# Designing a minibinder for an Actinomycetes ATP-binding protein

A tryptophan, with its broad indole ring, stands out on one strand of the target, an ATP-binding protein from Actinomycetes, shown here as what may be a single domain. Facing it is a helical minibinder of 87 residues. All structures and binding effects described here are computed, and none is measured.

Target sequence: MGPHGDSDSRAHPPPDGYLTRAGYALDGGPGCISDARHHATAFLDDARAAHHLTVSERARDLTELVVSELVTNALKYAPGPVLMELCVSTESVDVVVWDSDPTVPAALAFDPGRIGRHGMEIVRAVTTGLFVEQEPIGKRITARIALTGAPSLA

Starting binder: NREYRRKIRQLRRLRRRLARAKNPKEANRVRDEAFLIRFDAYQLSQREGSGSPDAKEVLRLLREIRREYPKKYARVKKKEEKRKKKQ

Here is the predicted structure of the unmutated complex.
């Protein structure tokens, strides 16, 4: 049982919570990944305008890359529908991909010897956090991307 | 909460559909629908909390489907494979 805070919340919530979030069902058809990238771009544009956030061009590019990699991975390996959730806070955007396969990818289970090289290694290298959480049905993978690129550029 | 009660009804119906599934595709359809209901319930819990009896019942029913689905899938998959081998 887990009341409010256990809404199966992510293991690493942002300090001040989320300003806004949106969910998208992905059908896996042609252009699905391009559509997901467009959703992410529109989401960041709307959040920037609505909440007066600074979103660097690098953060936009990384978000599109991460969306592409996570969605591609889910569509390639998961047996059912794929859902994408975008959540923005004052300092970061979370790309969350839900799929119905409960199997945790080796690269995310602290298995650096995983042979499916490129995509997940890239995601880990460009995000400030990468998490996997089990669900009653399936799993969700969260990638966290800093909105200003590198906070140390001040 | 009216939305949680609607999900409870949907999940009870899904469990009945799973019990009567005759092939792997029907069982998978139930898994997929339960997955989508879980996502909607998660979104709801982020706004309204998850401690109510109805919210707990949604999660309980989802866990029952998690337990029931693999067993049903295996049984109907095995029957399908036996049918094809005898042809």
């Amino acid at each position: 049982m887990g009341p409010h805070g256990d809404s199966d919340s992510r293991a690493h919530p942002p300090p001040d919570g989320y300003l806004t979030r949106a969910g998208y069902a992905l059908d896996g058809g042609p252009g699905c990944i391009s559509d997901a990238r467009h959703h992410a771009t529109a989401f960041l544009d709307d959040a920037r305008a609505a909440h007066h956030l600074t979103v660097s061009e690098r953060a936009r590019d990384l978000t599109e890359l991460v969306v592409s990699e996570l969605v591609t991975n889910a569509l390639k390996y998961a047996p059912g529908p794929v859902l994408m959730e975008l959540c923005v806070s004052t300092e970061s955007v979370d790309v969350v991909v839900w799929d119905s396969d409960p199997t945790v990818p080796a690269a995310l289970a602290f298995d650096p010897g995983r042979i499916g090289r490129h995509g997940m290694e890239i995601v880990r290298a460009v995000t400030t956090g990468l998490f996997v959480e089990q669900e009653p049905i399936g799993k969700r993978i969260t990638a966290r991307i800093a909105l200003t690129g590198a906070p140390s550029l001040a | 909460n009216r939305e949680y009660r609607r999900k409870i009804r949907q999940l009870r119906r899904l469990r009945r559909r799973l019990a009567r599934a005759k092939n792997p595709k029907e069982a998978n359809r139930v898994r997929d629908e339960a997955f989508l209901i879980r996502f909607d319930a998660y979104q709801l819990s982020q706004r309204e909390g998850s401690g109510s009896p109805d919210a707990k019942e949604v999660l309980r029913l989802l866990r029952e489907i998690r337990r029931e689905y693999p067993k049903k899938y295996a049984r109907v998959k095995k029957k399908e494979e036996k049918r094809k081998k005898k042809q």

The target's W98 and L83 lie in strands, flanked by loops carrying P81 and S100 and by the E135, P136 and I137 loop. The binder meets this surface mainly through helix 2, with a smaller contribution from helix 3. Mutations always refer to the binder. Each variant is made from, and compared with, the baseline, meaning the best design so far.

## The face of helix 2

Problem: How does D32P+F35T+L36R, all in helix 2, compare with the starting design?

Solution: It ranks far lower, and no reliable binding pose emerges. In the baseline, all three residues lie against the target's P81, L36 also meets L83, and F35 extends across L83, W98, D99, S100 and I137. Proline can disrupt a helix, threonine cannot cover what a ring covers, and arginine brings charge to a nonpolar patch. Any of these could be responsible.

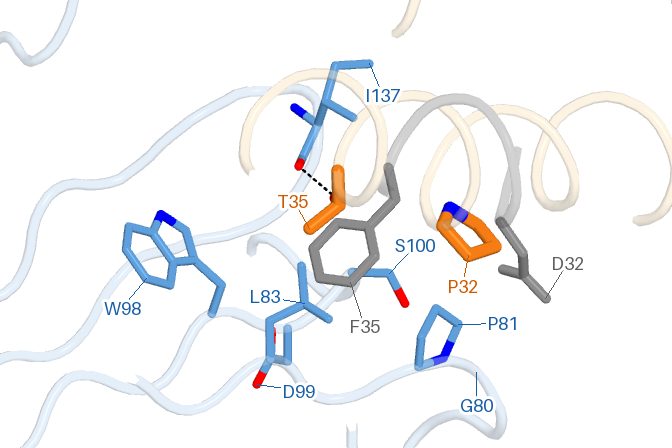
F35T and D32P near target P81, L83, W98 and I137, with old side chains gray, new ones orange and target residues blue. Throughout, dashed lines are the polar contacts of just the one model drawn; some don't hold up in repeat predictions, and the text doesn't count them.

Problem: What does S45L+Q46N do, farther along the same helix?

Solution: Predicted affinity falls sharply, with no trustworthy placement of the binder. Binder Q46 rests against target R21, which the shorter asparagine might fail to reach. S45 has no persistent target contact, so these contacts explain little of so large a drop.

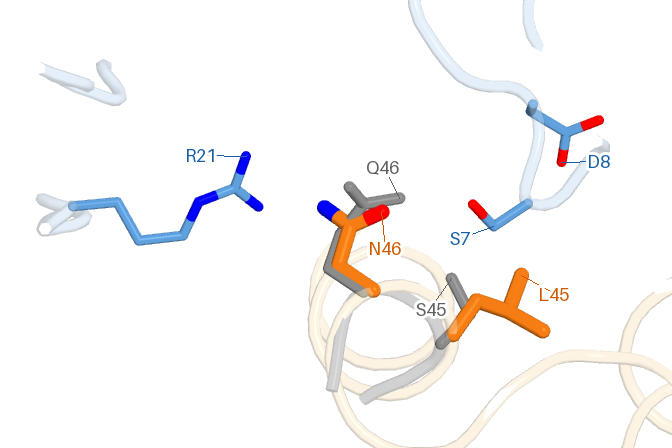
Q46N and S45L, overlaid on the baseline pose, near target S7, D8 and R21.

Problem: What happens with L36F, which exchanges a branched side chain for a ring?

Solution: Predicted affinity rises. Phenylalanine keeps leucine's partners, target P81 and L83, and its flat face probably covers them better. Elsewhere, binder R31 gains a hydrogen bond to the backbone of target P79, and binder Q43 gains one to E85, although binder R38 now sits near the similarly charged R140. L36F enters the baseline.

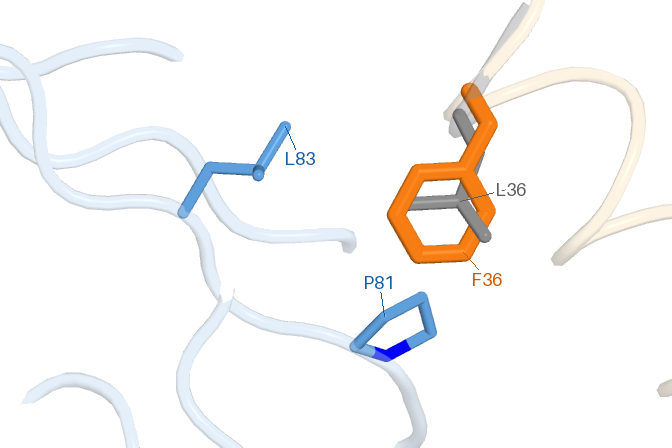
L36F beside target P81 and L83.

Problem: How does Q43N, which shortens an amide side chain by one carbon, fare?

Solution: The rank is essentially unchanged. The hydrogen bond from Q43 to target E85 goes, and asparagine only grazes E85 and R21. Meanwhile, binder L59 meets target D8, and binder R66 forms a salt bridge with D6. Either the lost bond matters little or these additions offset it. The baseline keeps Q43.

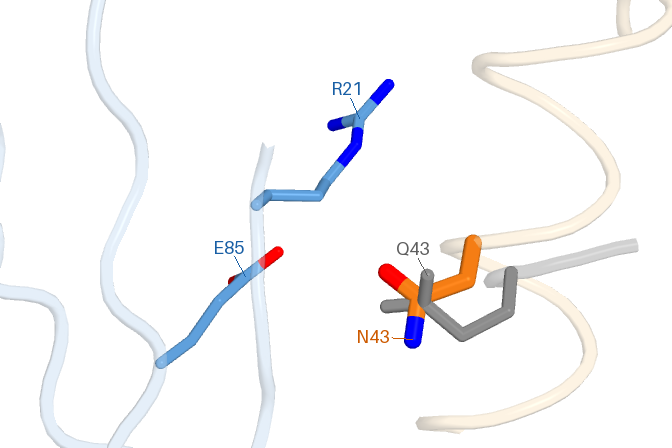
Q43N near target R21 and E85.

Problem: What follows from F35N, a ring replaced by a small amide?

Solution: This variant ranks far lower. Asparagine still touches target P81 and makes hydrogen bonds to S100 and the I137 backbone, but it gives up the ring's packing against L83, W98 and I137. The binder shifts, with its R31 leaving P79 and its D32 leaving P81. New polar bonds apparently cannot replace broad nonpolar coverage here.

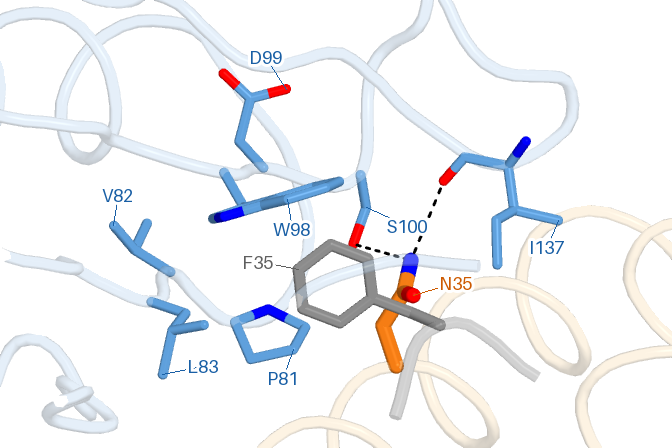
F35N among target P81, L83, W98, S100 and I137.

## The loops on either side of W98

Problem: How does R38E+R66Q, which removes an arginine from each of helices 2 and 3, perform?

Solution: It ranks higher. Binder R38 has a salt bridge with target E135 but also lies near the positive R140. Glutamate instead leans on I137 and hydrogen-bonds to its backbone, despite sitting near the negative E135. Q66 keeps the contact with target P136, and binder Y42 regains a hydrogen bond to R140. The new fit against the loop may outweigh the salt bridge, though neither mutation is tested alone. Both are carried forward.

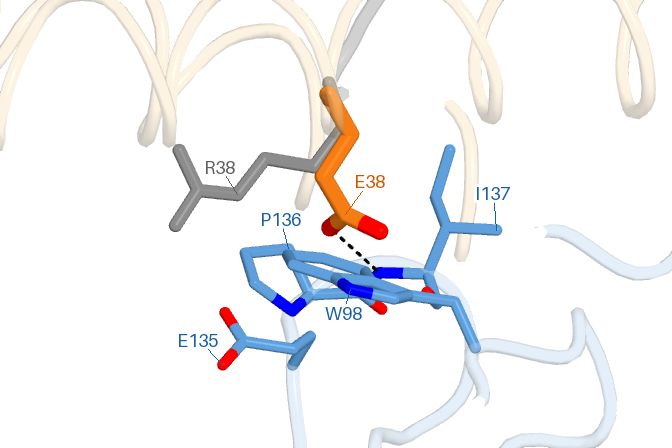
R38E near target W98, E135, P136 and I137.

Problem: What is the effect of R31V+F36V+L62R?

Solution: A large fall in predicted affinity leaves the pose uncertain. Binder R31 only brushes target P79, G80 and S100, whereas F36 covers P81 and L83, and L62 sits against P136. Shrinking F36 and putting a charge at 62 both plausibly weaken nonpolar packing, but their effects cannot be separated.

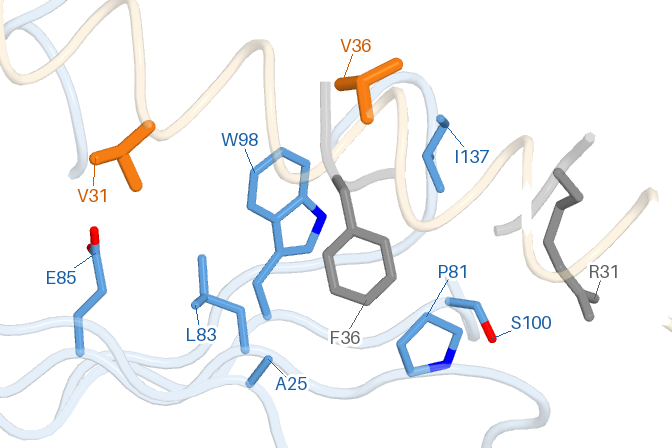
F36V and R31V near target A25, P81, L83, S100 and I137.

Problem: Where does E38Q+Y42H+Q43N rank?

Solution: Higher than the baseline, which takes on all three mutations. Glutamine keeps the hydrogen bond to the target's I137 backbone, adds contact with W98 and removes the negative charge beside E135. H42 stays against W98 but loses tyrosine's contacts with R140. N43 gives up hydrogen bonds to R21 and E85, and binder F36 now also reaches A25. Since Q43N alone made little difference earlier, positions 38 and 42 are the likelier sources of the gain.

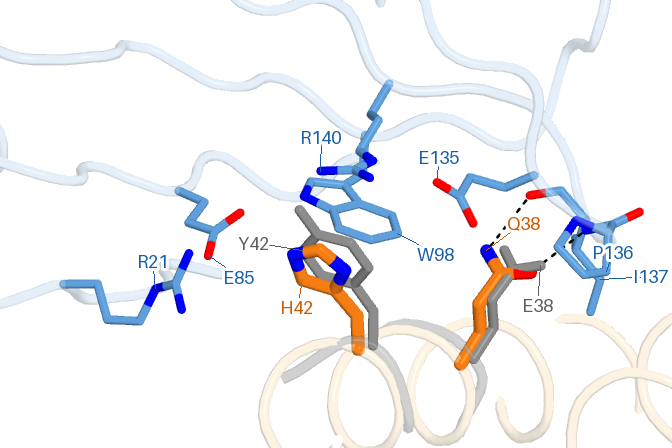
E38Q and Y42H near target W98, E135, I137 and R140.

## Helix 3 and the patch around L83

Problem: Does K71A+V76L, in helix 3, alter predicted affinity?

Solution: It stays about level. Neither position has a lasting contact with the target before or after mutation, which fits the lack of effect. The baseline is unchanged.

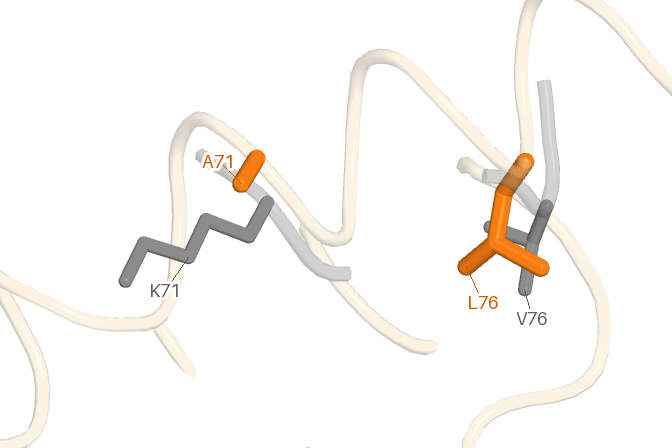
K71A and V76L, with no target residue near enough to draw.

Problem: How does R31G+F36Y+H42F compare with the baseline?

Solution: It ranks much lower, although most contacts survive. Y36 still meets target A25, P81 and L83, while F42 keeps W98 and adds R140. G31 loses only arginine's faint contacts with the nearby loops. Glycine may loosen the helix, or tyrosine's hydroxyl may suit the nonpolar patch poorly, but the contacts do not settle the cause.

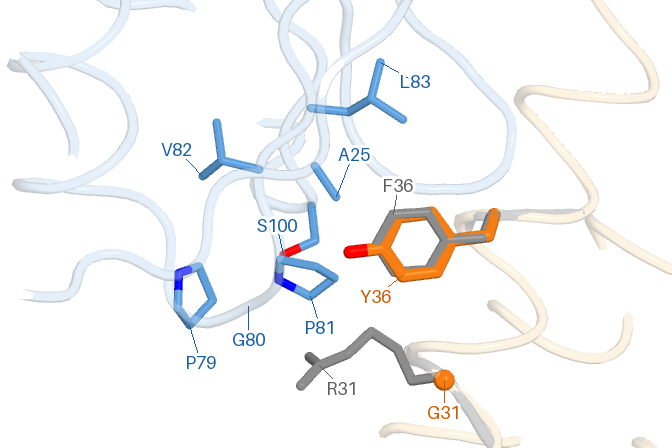
F36Y and R31G near target A25, P79, P81, L83 and S100.

Problem: What does D32F+F39S+Q66L do?

Solution: Predicted affinity drops steeply, and no dependable pose is found. Binder F39 spans target L83, E85 and W98, a surface that serine is too small to cover. That is a plausible cause, although the variant also puts a bulky ring in place of D32, beside P81, and replaces Q66, beside P136.

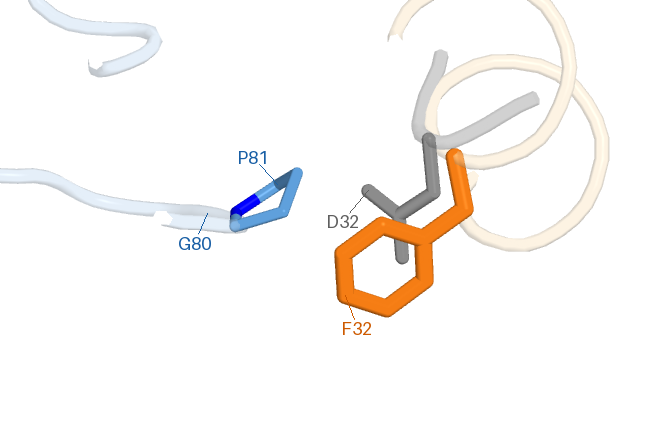
D32F, overlaid on the baseline pose, near target G80 and P81.

Problem: What comes of F36W+F39D, which changes both of these helix 2 rings?

Solution: The design ranks far lower. W36 retains target A25, P81 and L83, but D39 keeps only W98, losing L83 and E85. Binder Q46 also parts from R21. Aspartate probably leaves nonpolar surface uncovered and may be repelled by E85. As in the previous variant, losing F39 accompanies a large fall, though crowding by tryptophan could contribute.

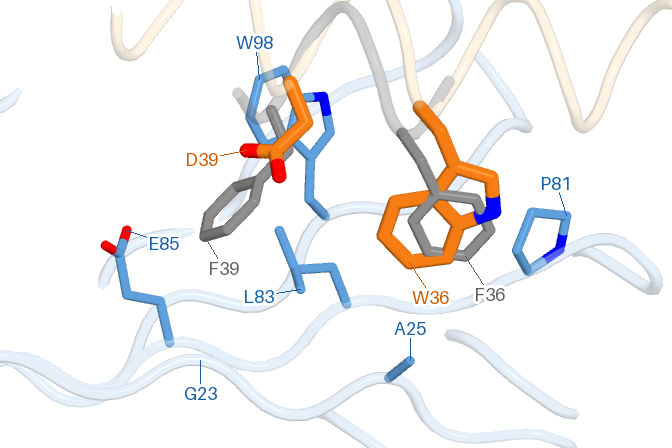
F39D and F36W near target A25, P81, L83, E85 and W98.

Problem: What happens when A74P puts a proline in helix 3?

Solution: The rank hardly moves. Neither alanine nor proline has a sustained target contact here. Proline often bends helices, but any distortion this near the binder's end seems to spare the interface. The mutation is not kept.

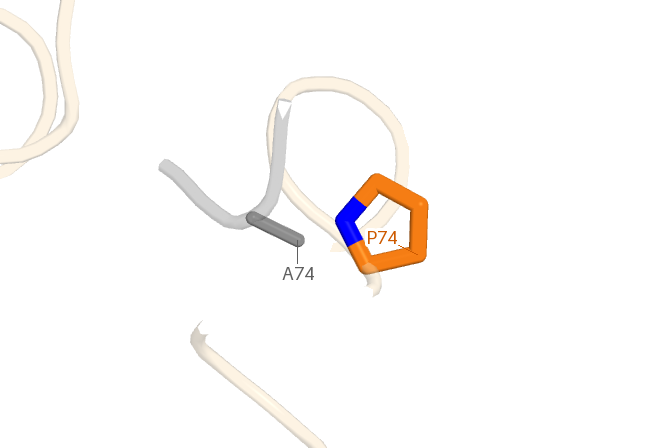
A74P, with no target residue within drawing distance.

Problem: How does E26Q+E64L+Y73N, which removes two negative charges and a ring, fare?

Solution: Predicted affinity holds roughly steady, and the baseline stands. None of these positions engages the target consistently in either form, so their chemistry appears to matter little to the modelled interface.

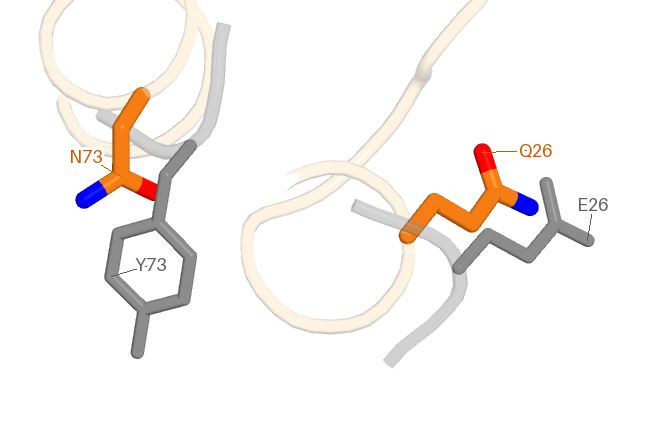
E26Q and Y73N, with no target residue close enough to show.

## Between W98 and I137

Problem: What results from Q38D+L59W+L62H?

Solution: The variant ranks far lower and has no well-defined pose. Binder Q38 lies against target W98 and I137 and bonds to the I137 backbone. Aspartate may be too short to do the same, and charge alone is an unconvincing explanation because glutamate featured in an earlier gain. The changes at binder L59, which skims P136, and L62, which rests on it, could also interfere.

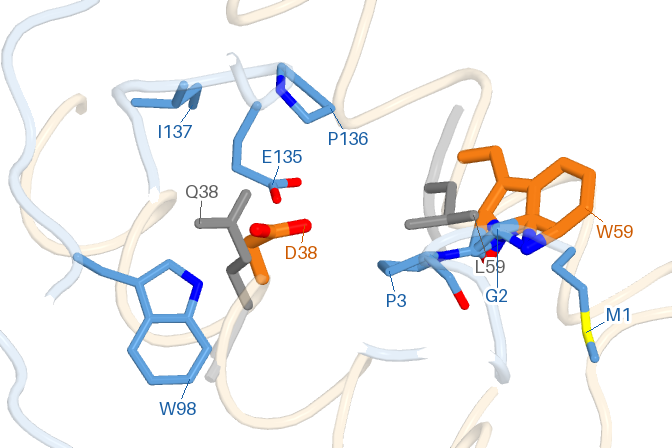
Q38D and L59W near target W98, E135, P136, I137 and the N-terminal M1, G2 and P3.

Problem: How does F36E+Q38N+H42W rank?

Solution: Much lower, with the binder's position left unresolved. Glutamate replaces the ring over target A25, P81 and L83 with a charge. Asparagine has less reach toward the I137 backbone, and tryptophan needs more room beside W98 than histidine does. Each is a possible cause.

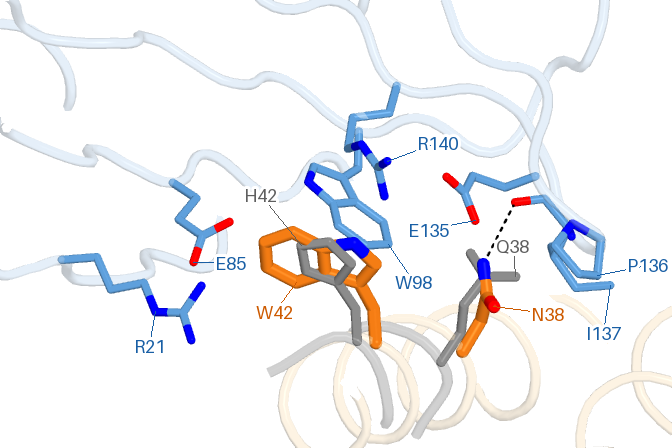
H42W and Q38N near target W98, E135, I137 and R140.

Problem: What is the effect of Q38S+Q46L+Y69W?

Solution: Predicted affinity falls. Serine still touches target I137 but loses W98 and the backbone hydrogen bond. L46 only just reaches R21, and position 69 has no stable target contact with either ring. Binder A34 and L62 pick up contacts with I137, while Q66 leaves P136. The losses at 38 offer a reasonable, though unisolated, explanation.

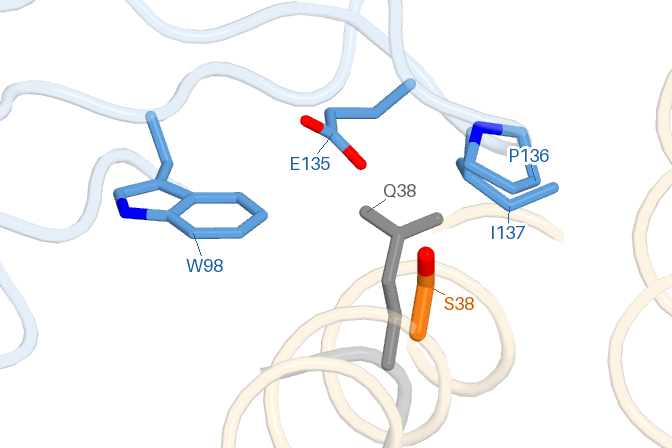
Q38S beside target W98, E135, P136 and I137.

Problem: What does R31K+Q38I do?

Solution: It ranks far lower, without a credible pose. Lysine preserves the charge of binder R31, whose target contacts are marginal. Isoleucine is the more drastic change, since its side chain cannot hydrogen-bond to the target's I137 backbone and branches close to the helix. Position 38 is therefore the stronger suspect.

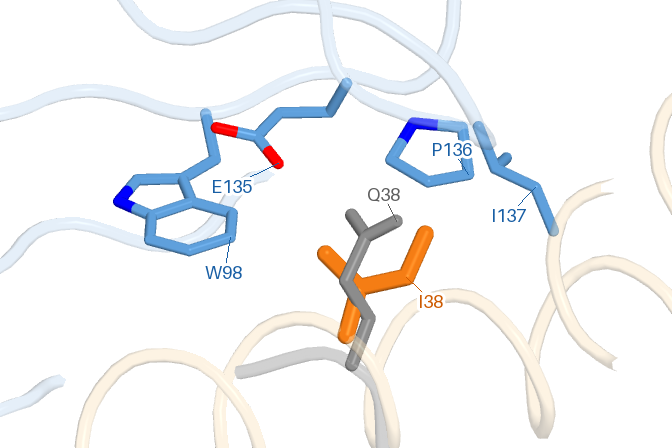
Q38I beside target W98, E135, P136 and I137.

## What this target wants from a binder

The best design overall is the baseline established by E38Q+Y42H+Q43N. Relative to the start it carries L36F+R38Q+Y42H+Q43N+R66Q, ranks far higher and has a confidently predicted interface.

Final binder: NREYRRKIRQLRRLRRRLARAKNPKEANRVRDEAFFIQFDAHNLSQREGSGSPDAKEVLRLLREIQREYPKKYARVKKKEEKRKKKQ

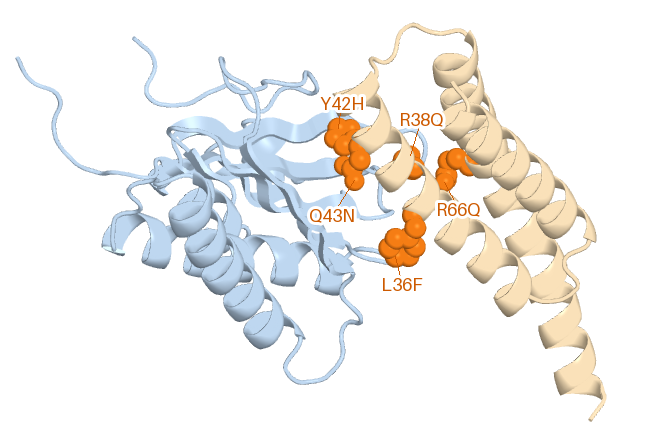
The whole final complex, with the target pale blue, the binder pale orange and side chains that differ from the start as orange spheres.

The predictions favor three phenylalanines on helix 2. Binder F35 spans target P81, L83, W98 and I137, F36 covers A25, P81 and L83, and F39 lies across L83, E85 and W98. Single mutations support the rings at 35 and 36, while the case for 39 rests on combined changes.

At binder position 38, they favor a long, neutral, polar side chain, with glutamine reaching both W98 and the I137 backbone. Around this core, the best design has binder H42 against W98, D32 against P81, Q46 against R21, and L62, R63 and Q66 against P136, though their individual contributions remain untested.

The predictions argue against small or charged replacements for the three rings, and against short or purely nonpolar side chains at 38. Tyrosine and tryptophan at 36, and proline or glycine early in helix 2, appear only in combinations that rank far lower. Changes confined to positions away from the target bring little predicted benefit.